Researcher: The target is a DUF971 domain-containing protein from a Chloroflexota bacterium, possibly just one domain of it. Its site consists mostly of strands, with neighbouring loops and part of a helix.

Target sequence: MMQITWEGGHVSSYRGEQLRWACPCAECRGEAGAPGRLSRVRNLPDEELRIQDVTLVGQYALQIRFDSGHATGLYSFSYLRSLDRADRPG

Starting minibinder, 94 residues: GEKVLRIRTGPDEVLEIPWSELRALLRRLGAEGYEIFEFRFRDPNDPEDAIYDLTVIIRRADPNDPNTARVTEYVFRNGRFFLSFSVDLDLSNQ

Modeller: Every structure and outcome here is computed, and none rests on a binding measurement. Initially, the binder's sixth strand pairs through backbone hydrogen bonds with the target's Met1, Gln3, Thr5 and Glu7.

Researcher: The first step mutates the binder's Ile51 to Asn, Asp88 to Trp and Leu89 to Met. Does predicted binding go down?

Modeller: Yes, sharply, so the start remains the running best. Binder Ile51 lay against the target's Gln59, Asp88 paired with its Met1, and Leu89 touched its Ile51 and Gln52. The variant has no reliable pose, and no mutation can be blamed individually.

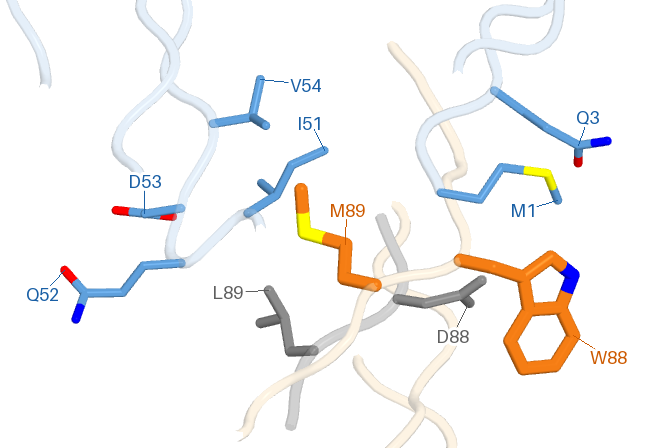
Leu89 to Met and Asp88 to Trp on the earlier pose near target Met1, Ile51 and Gln52, with old side chains gray, new ones orange and target residues blue. The close-ups each come from a single predicted structure, whose polar contacts are dashed; the text counts only contacts that most of the models share.

Researcher: Give a verdict on Ala50 to Ser, Ala61 to Val and Val75 to Tyr: tighter, looser or the same?

Modeller: Tighter, as predicted, and this becomes the running best. Binder loop positions 50 and 61 make no lasting target contact, while Tyr75, on the fifth strand, meets target Leu56 as valine did. The binder's Arg77 and Phe82 gain contact with target Tyr60, though its Phe85 leaves Leu56. The credit belongs to the set.

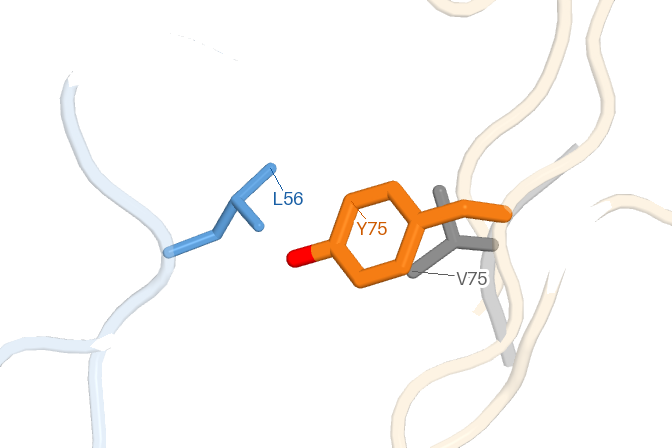
Val75 to Tyr beside target Leu56.

Researcher: True or false: the Tyr75 to Glu variant binds less tightly than the running best.

Modeller: True, far less tightly in the prediction, so tyrosine stays. Its ring covered the target's Leu56, whereas glutamate yields no dependable pose. A charge probably sits badly against that hydrophobic side chain.

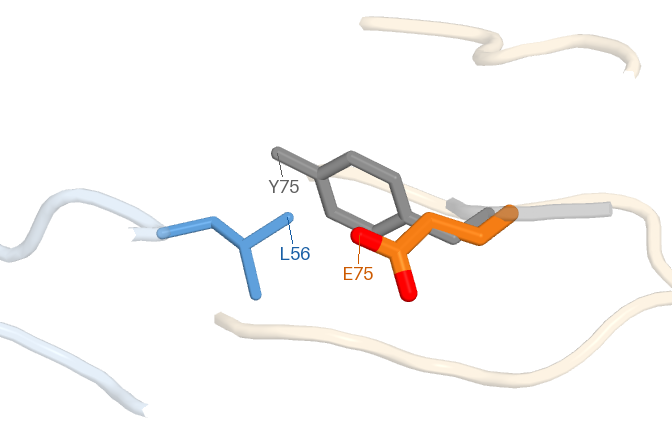
Tyr75 to Glu on the earlier pose, with target Leu56.

Researcher: Does Phe41 to Tyr make a better or a worse binder?

Modeller: Neither; predicted binding is comparable, and the mutation is not adopted here. Neither ring, on the binder's third strand, steadily reaches the target, so the added hydroxyl presumably has little to do. Binder Phe82 loses target Tyr60 without evident cost.

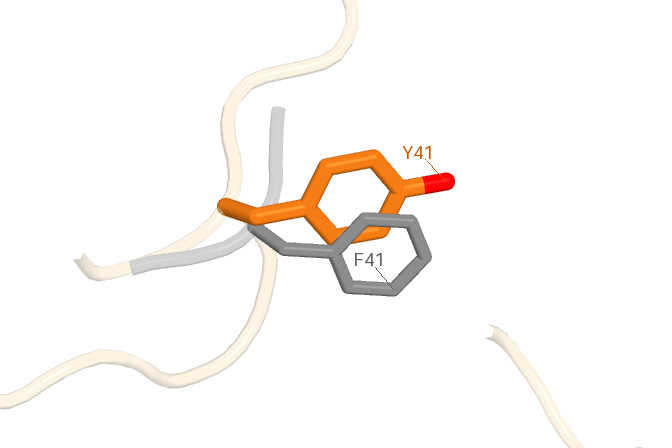
Phe41 to Tyr, with no target residue close enough to draw.

Researcher: How does binding shift, if at all, with Thr9 to Ile, Glu35 to Arg and Leu83 to Ile?

Modeller: Hardly at all in the model, and the running best stands. Binder positions 9 and 35 have no regular partner on the target. On the pairing strand, Leu83 touched target Phe77, and isoleucine reaches Ile4 and Trp6 as well. That broader hydrophobic contact brings no net gain in this combination.

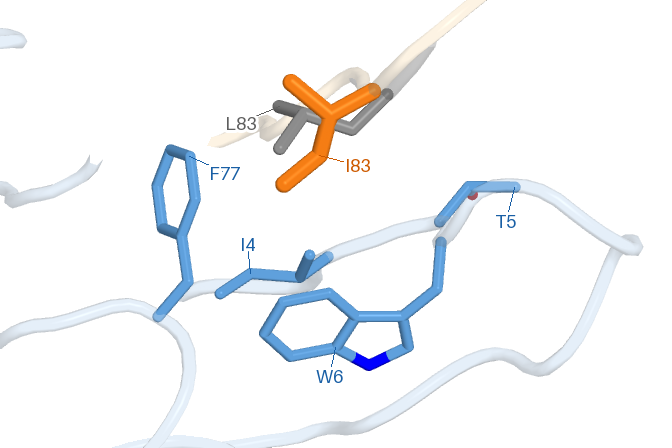
Leu83 to Ile among target Ile4, Trp6 and Phe77.

Researcher: Would Ser84 to Tyr strengthen the grip?

Modeller: No, it greatly weakens the predicted grip, and serine is kept. The binder's Ser84 bonds backbone to backbone with target Thr5; with tyrosine, no convincing pose emerges. The same backbone groups are available, so the likely trouble is a large ring where there is little room.

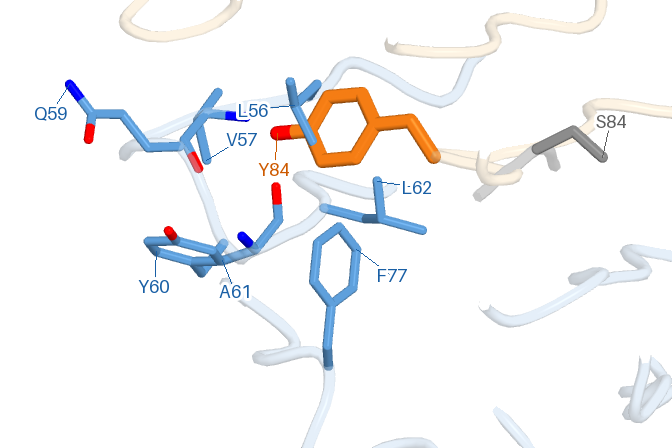
Ser84 to Tyr on the earlier pose, near target Leu56, Tyr60, Leu62 and Phe77.

Researcher: After Phe85 to Leu, does binding go down?

Modeller: Yes, predicted binding falls steeply, and the mutation is dropped. The binder's Phe85 nestles among target Ile4, Val54 and Leu62, while the leucine variant cannot be placed reliably. Hydrophobicity alone seems insufficient, and the patch probably needs the larger, flat ring to fill it.

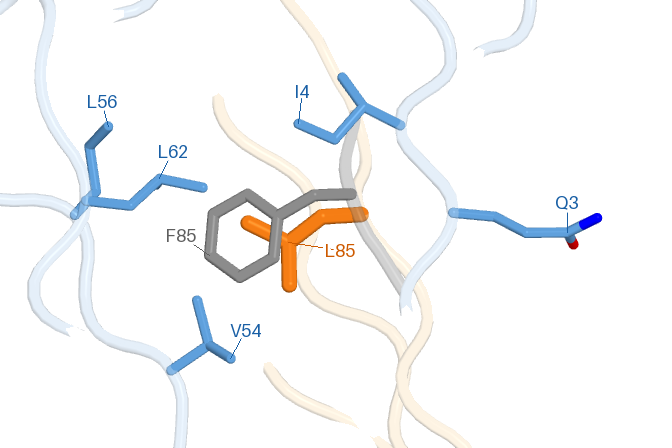
Phe85 to Leu among target Ile4, Val54, Leu56 and Leu62.

Researcher: Your verdict on Arg8 to Pro, Glu73 to Gln and Leu83 to Gly?

Modeller: Much looser by prediction, so none is retained. Binder Arg8 had no steady partner, Glu73 grazed target Val54, and Leu83 rested on target Phe77. The variant's pose is uncertain. Glycine removes a hydrophobic side chain, and both glycine and proline tend to destabilize strands, but their effects cannot be separated here.

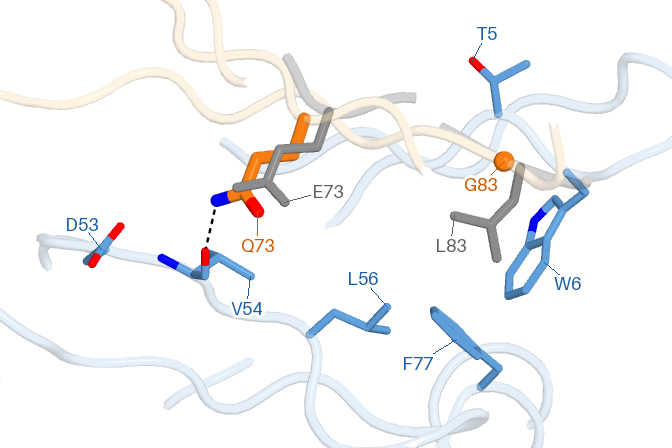
Leu83 to Gly and Glu73 to Gln, with target Trp6, Val54 and Phe77.

Researcher: True or false: Tyr52 to Leu binds less tightly than the running best.

Modeller: True, according to the prediction, so Tyr52 stays. On the binder's fourth strand, it touched target Leu56 and hydrogen-bonded to the backbone of Gln59. Leucine keeps the packing but has no hydroxyl for the bond, which may explain the decline. Binder Arg77 and Phe82 also lose target Tyr60, although Arg77 gains a salt bridge to target Glu7.

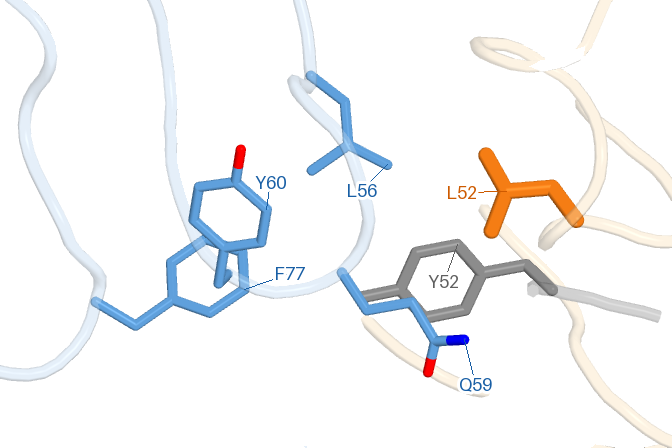
Tyr52 to Leu near target Leu56, Gln59 and Tyr60.

Researcher: Does Glu38 to Arg give a better or a worse binder?

Modeller: A better one, the model predicts, and it becomes the running best. Neither side chain at this third-strand position holds on to the target, yet the pose shifts. Binder Lys3 now meets target Gln52 and Asp67, near the like-charged Arg50, while binder Ile51 and Tyr52 loosen their contacts around target Leu56 and Gln59. The charge reversal presumably acts indirectly.

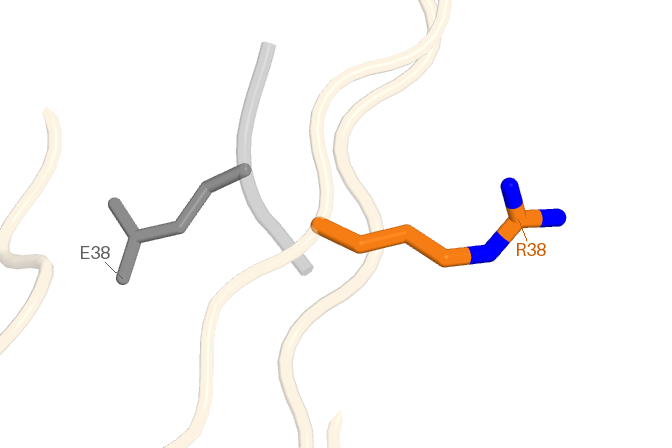
Glu38 to Arg, with no target residue within drawing range.

Researcher: How does binding shift with Asn45 to Tyr, Tyr75 to Ile and Ser84 to Thr?

Modeller: Far downward in the prediction, and all are discarded. Binder Asn45 brushed target Gln59 from a loop, Tyr75 covered Leu56, and Ser84 paired with Thr5. No trustworthy pose remains. Threonine's extra methyl could crowd position 84, as tyrosine seemed to, but the other mutations may contribute.

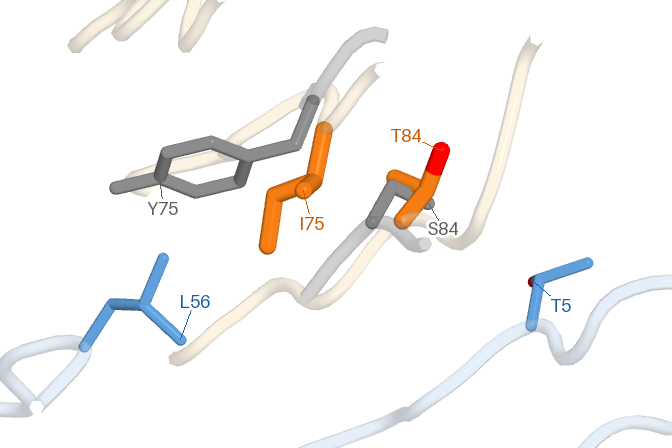
Ser84 to Thr and Tyr75 to Ile, with target Thr5 and Leu56.

Researcher: Would Arg8 to Leu, Leu83 to Ile and Leu89 to Tyr strengthen the grip?

Modeller: No, the computed grip weakens, and the running best holds. Binder position 8 loses its light touch on the target from Thr55 to Gly58. Ile83 again adds target Ile4 and Trp6, and Tyr89 adds target Ile51 alongside Gln52. However, binder Lys3 lets go as binder Ile51 and Tyr52 return, which may outweigh the extra packing.

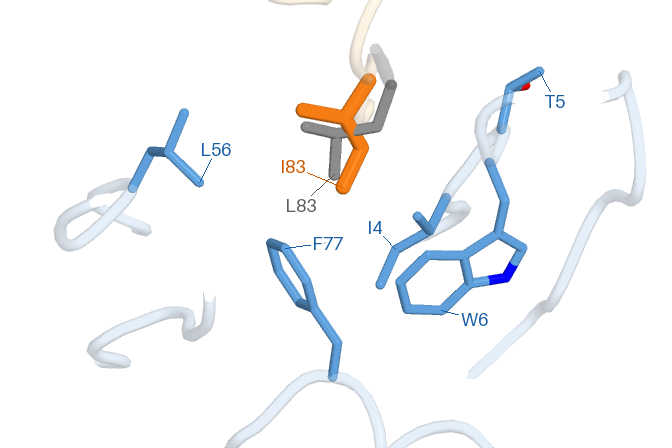
Leu83 to Ile beside target Ile4, Trp6 and Phe77.

Researcher: With Arg6 to Tyr, Tyr52 to Lys and Asp88 to Tyr, does binding go down?

Modeller: Yes, it is predicted to drop heavily, so none carries forward. Binder Arg6, on the first strand, formed a salt bridge with target Asp53 and a backbone hydrogen bond to Thr55, close to the like-charged Arg65. Binder Tyr52 skimmed target Gln59, and Asp88 paired with Met1. Losing the salt bridge is a plausible cause, but the variant has no credible pose to inspect.

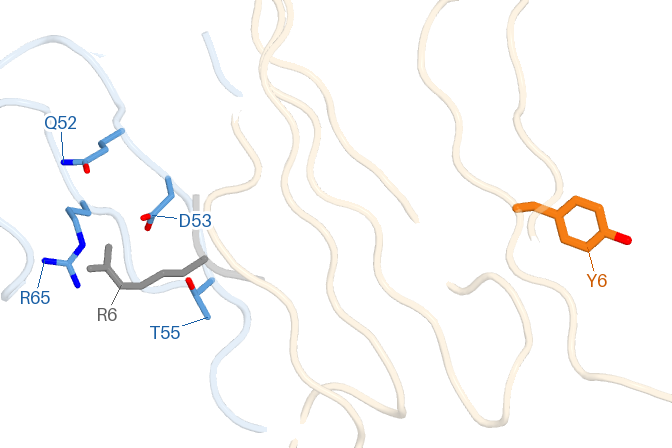
Arg6 to Tyr on the earlier pose, with target Asp53, Thr55 and Arg65.

Researcher: Tighter, looser or the same with Phe82 to Pro, Ser86 to Asp and Leu89 to Tyr?

Modeller: Far looser in the model, and the set is dropped. Binder Phe82 paired with target Glu7 and leaned on Gln59 and Phe77, Ser86 paired with Gln3, and Leu89 touched Gln52. The pose is now unresolved. Proline lacks an amide hydrogen and aspartate is a poor strand former, so either could upset the pairing.

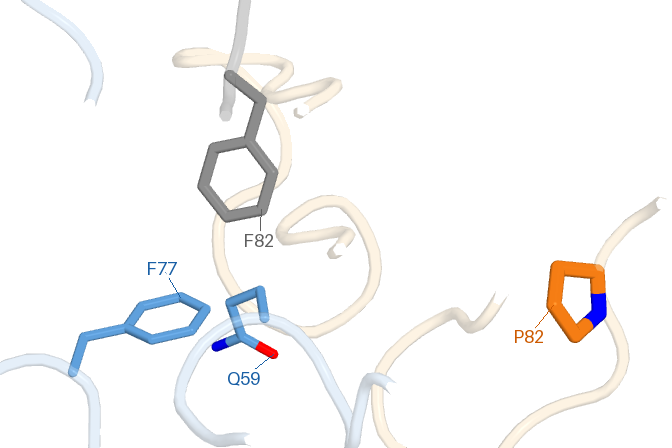
Phe82 to Pro on the earlier pose, with target Gln59 and Phe77.

Researcher: True or false: Arg6 to Lys binds less tightly than the running best.

Modeller: True, by a large predicted margin, so arginine stays. Lysine keeps the charge but holds neither target Asp53 nor Thr55. Binder Lys3 detaches too, while binder Ile51 and Tyr52 regain contact. Arginine's longer reach and broad, hydrogen-bonding guanidinium group probably matter beyond charge alone.

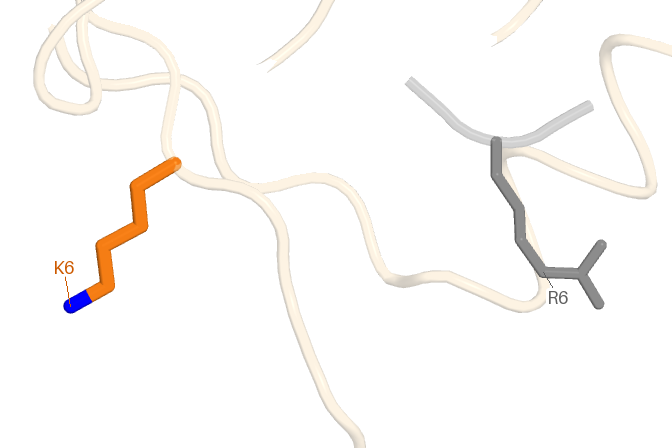
Arg6 to Lys, with the old binder laid onto the new pose and no target residue near enough to draw.

Researcher: Do Leu5 to Asn, Pro47 to Leu and Leu89 to Tyr make a better or a worse binder?

Modeller: A worse one by prediction, leaving the running best unchanged. Binder positions 5 and 47 lose faint contacts with target Asp53 and Gln59 respectively, while Tyr89 meets Gln52 as leucine did. The pose moves: binder Ile51, Tyr52 and Val87 gain packing, but Lys3 again disengages. The responsible mutation is unclear.

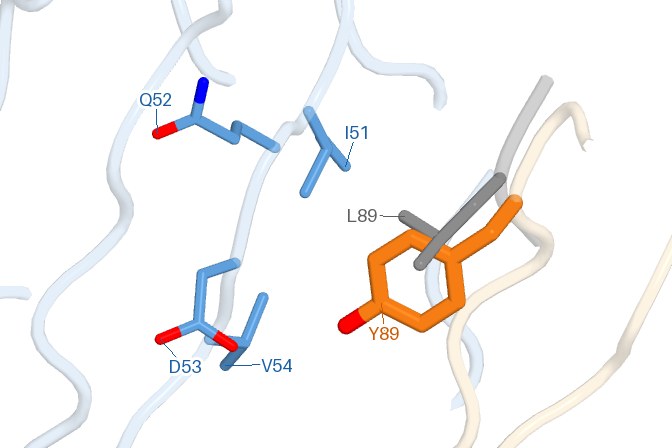
Leu89 to Tyr near target Ile51 and Gln52.

Researcher: How does binding shift with Phe41 to Tyr, Thr68 to Leu and Tyr75 to Val?

Modeller: Upward in the prediction, giving a new running best. Binder Tyr41 just reaches target Leu56, Val75 keeps its position's contact with that leucine, and Leu68 has no steady partner. Binder Arg6 gains packing and a backbone hydrogen bond with target Asp53, and Arg8 bonds to the backbone of Leu56, while Phe81 leaves target Thr5. Tyr41 alone was neutral in an earlier background, so no single mutation earns the credit.

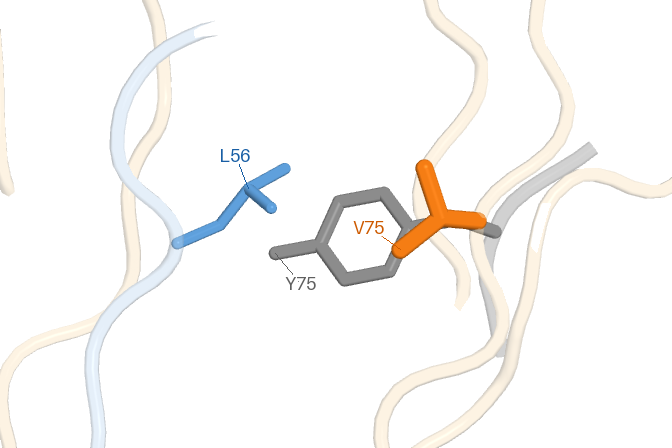
Tyr75 to Val beside target Leu56.

Researcher: Which design is best overall?

Modeller: That one, with a confidently modelled interface and predicted binding far above the start. It carries Glu38 to Arg, Phe41 to Tyr, Ala50 to Ser, Ala61 to Val and Thr68 to Leu, with position 75 back at valine.

Final sequence: GEKVLRIRTGPDEVLEIPWSELRALLRRLGAEGYEIFRFRYRDPNDPEDSIYDLTVIIRRVDPNDPNLARVTEYVFRNGRFFLSFSVDLDLSNQ

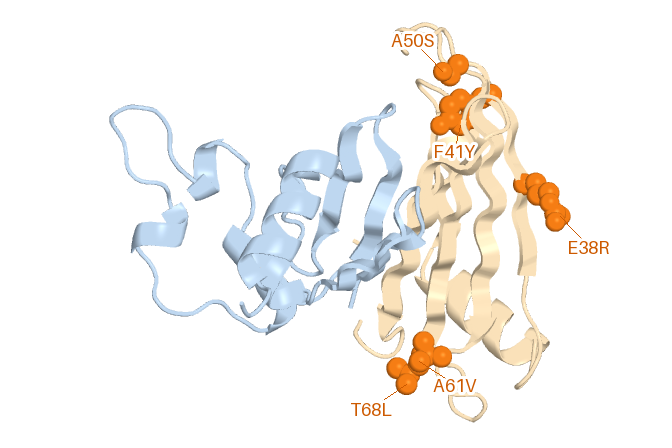
The whole final complex, with the target pale blue, the binder pale orange and side chains that differ from the start as orange spheres.

Researcher: What does this target want from a binder?

Modeller: The predictions favor a strand pairing with target Met1, Gln3 and Thr5 through binder positions 88, 86 and 84, with a small side chain at 84. They favor the Phe85 ring against target Ile4, Val54, Leu56 and Leu62, flanked by hydrophobic residues at binder 83, for target Trp6 and Phe77, and 87, for target Ile51 and Val54. Binder 75 suits valine or tyrosine against target Leu56.

On the polar side, they favor binder Arg6 at target Asp53, in a pose where binder Lys3 reaches target Asp67, helped indirectly by binder Arg38. In the binder, they disfavor lysine at 6, glutamate at 75, bulk at 84, leucine at 85 and, less certainly, proline or glycine in the contacting strands.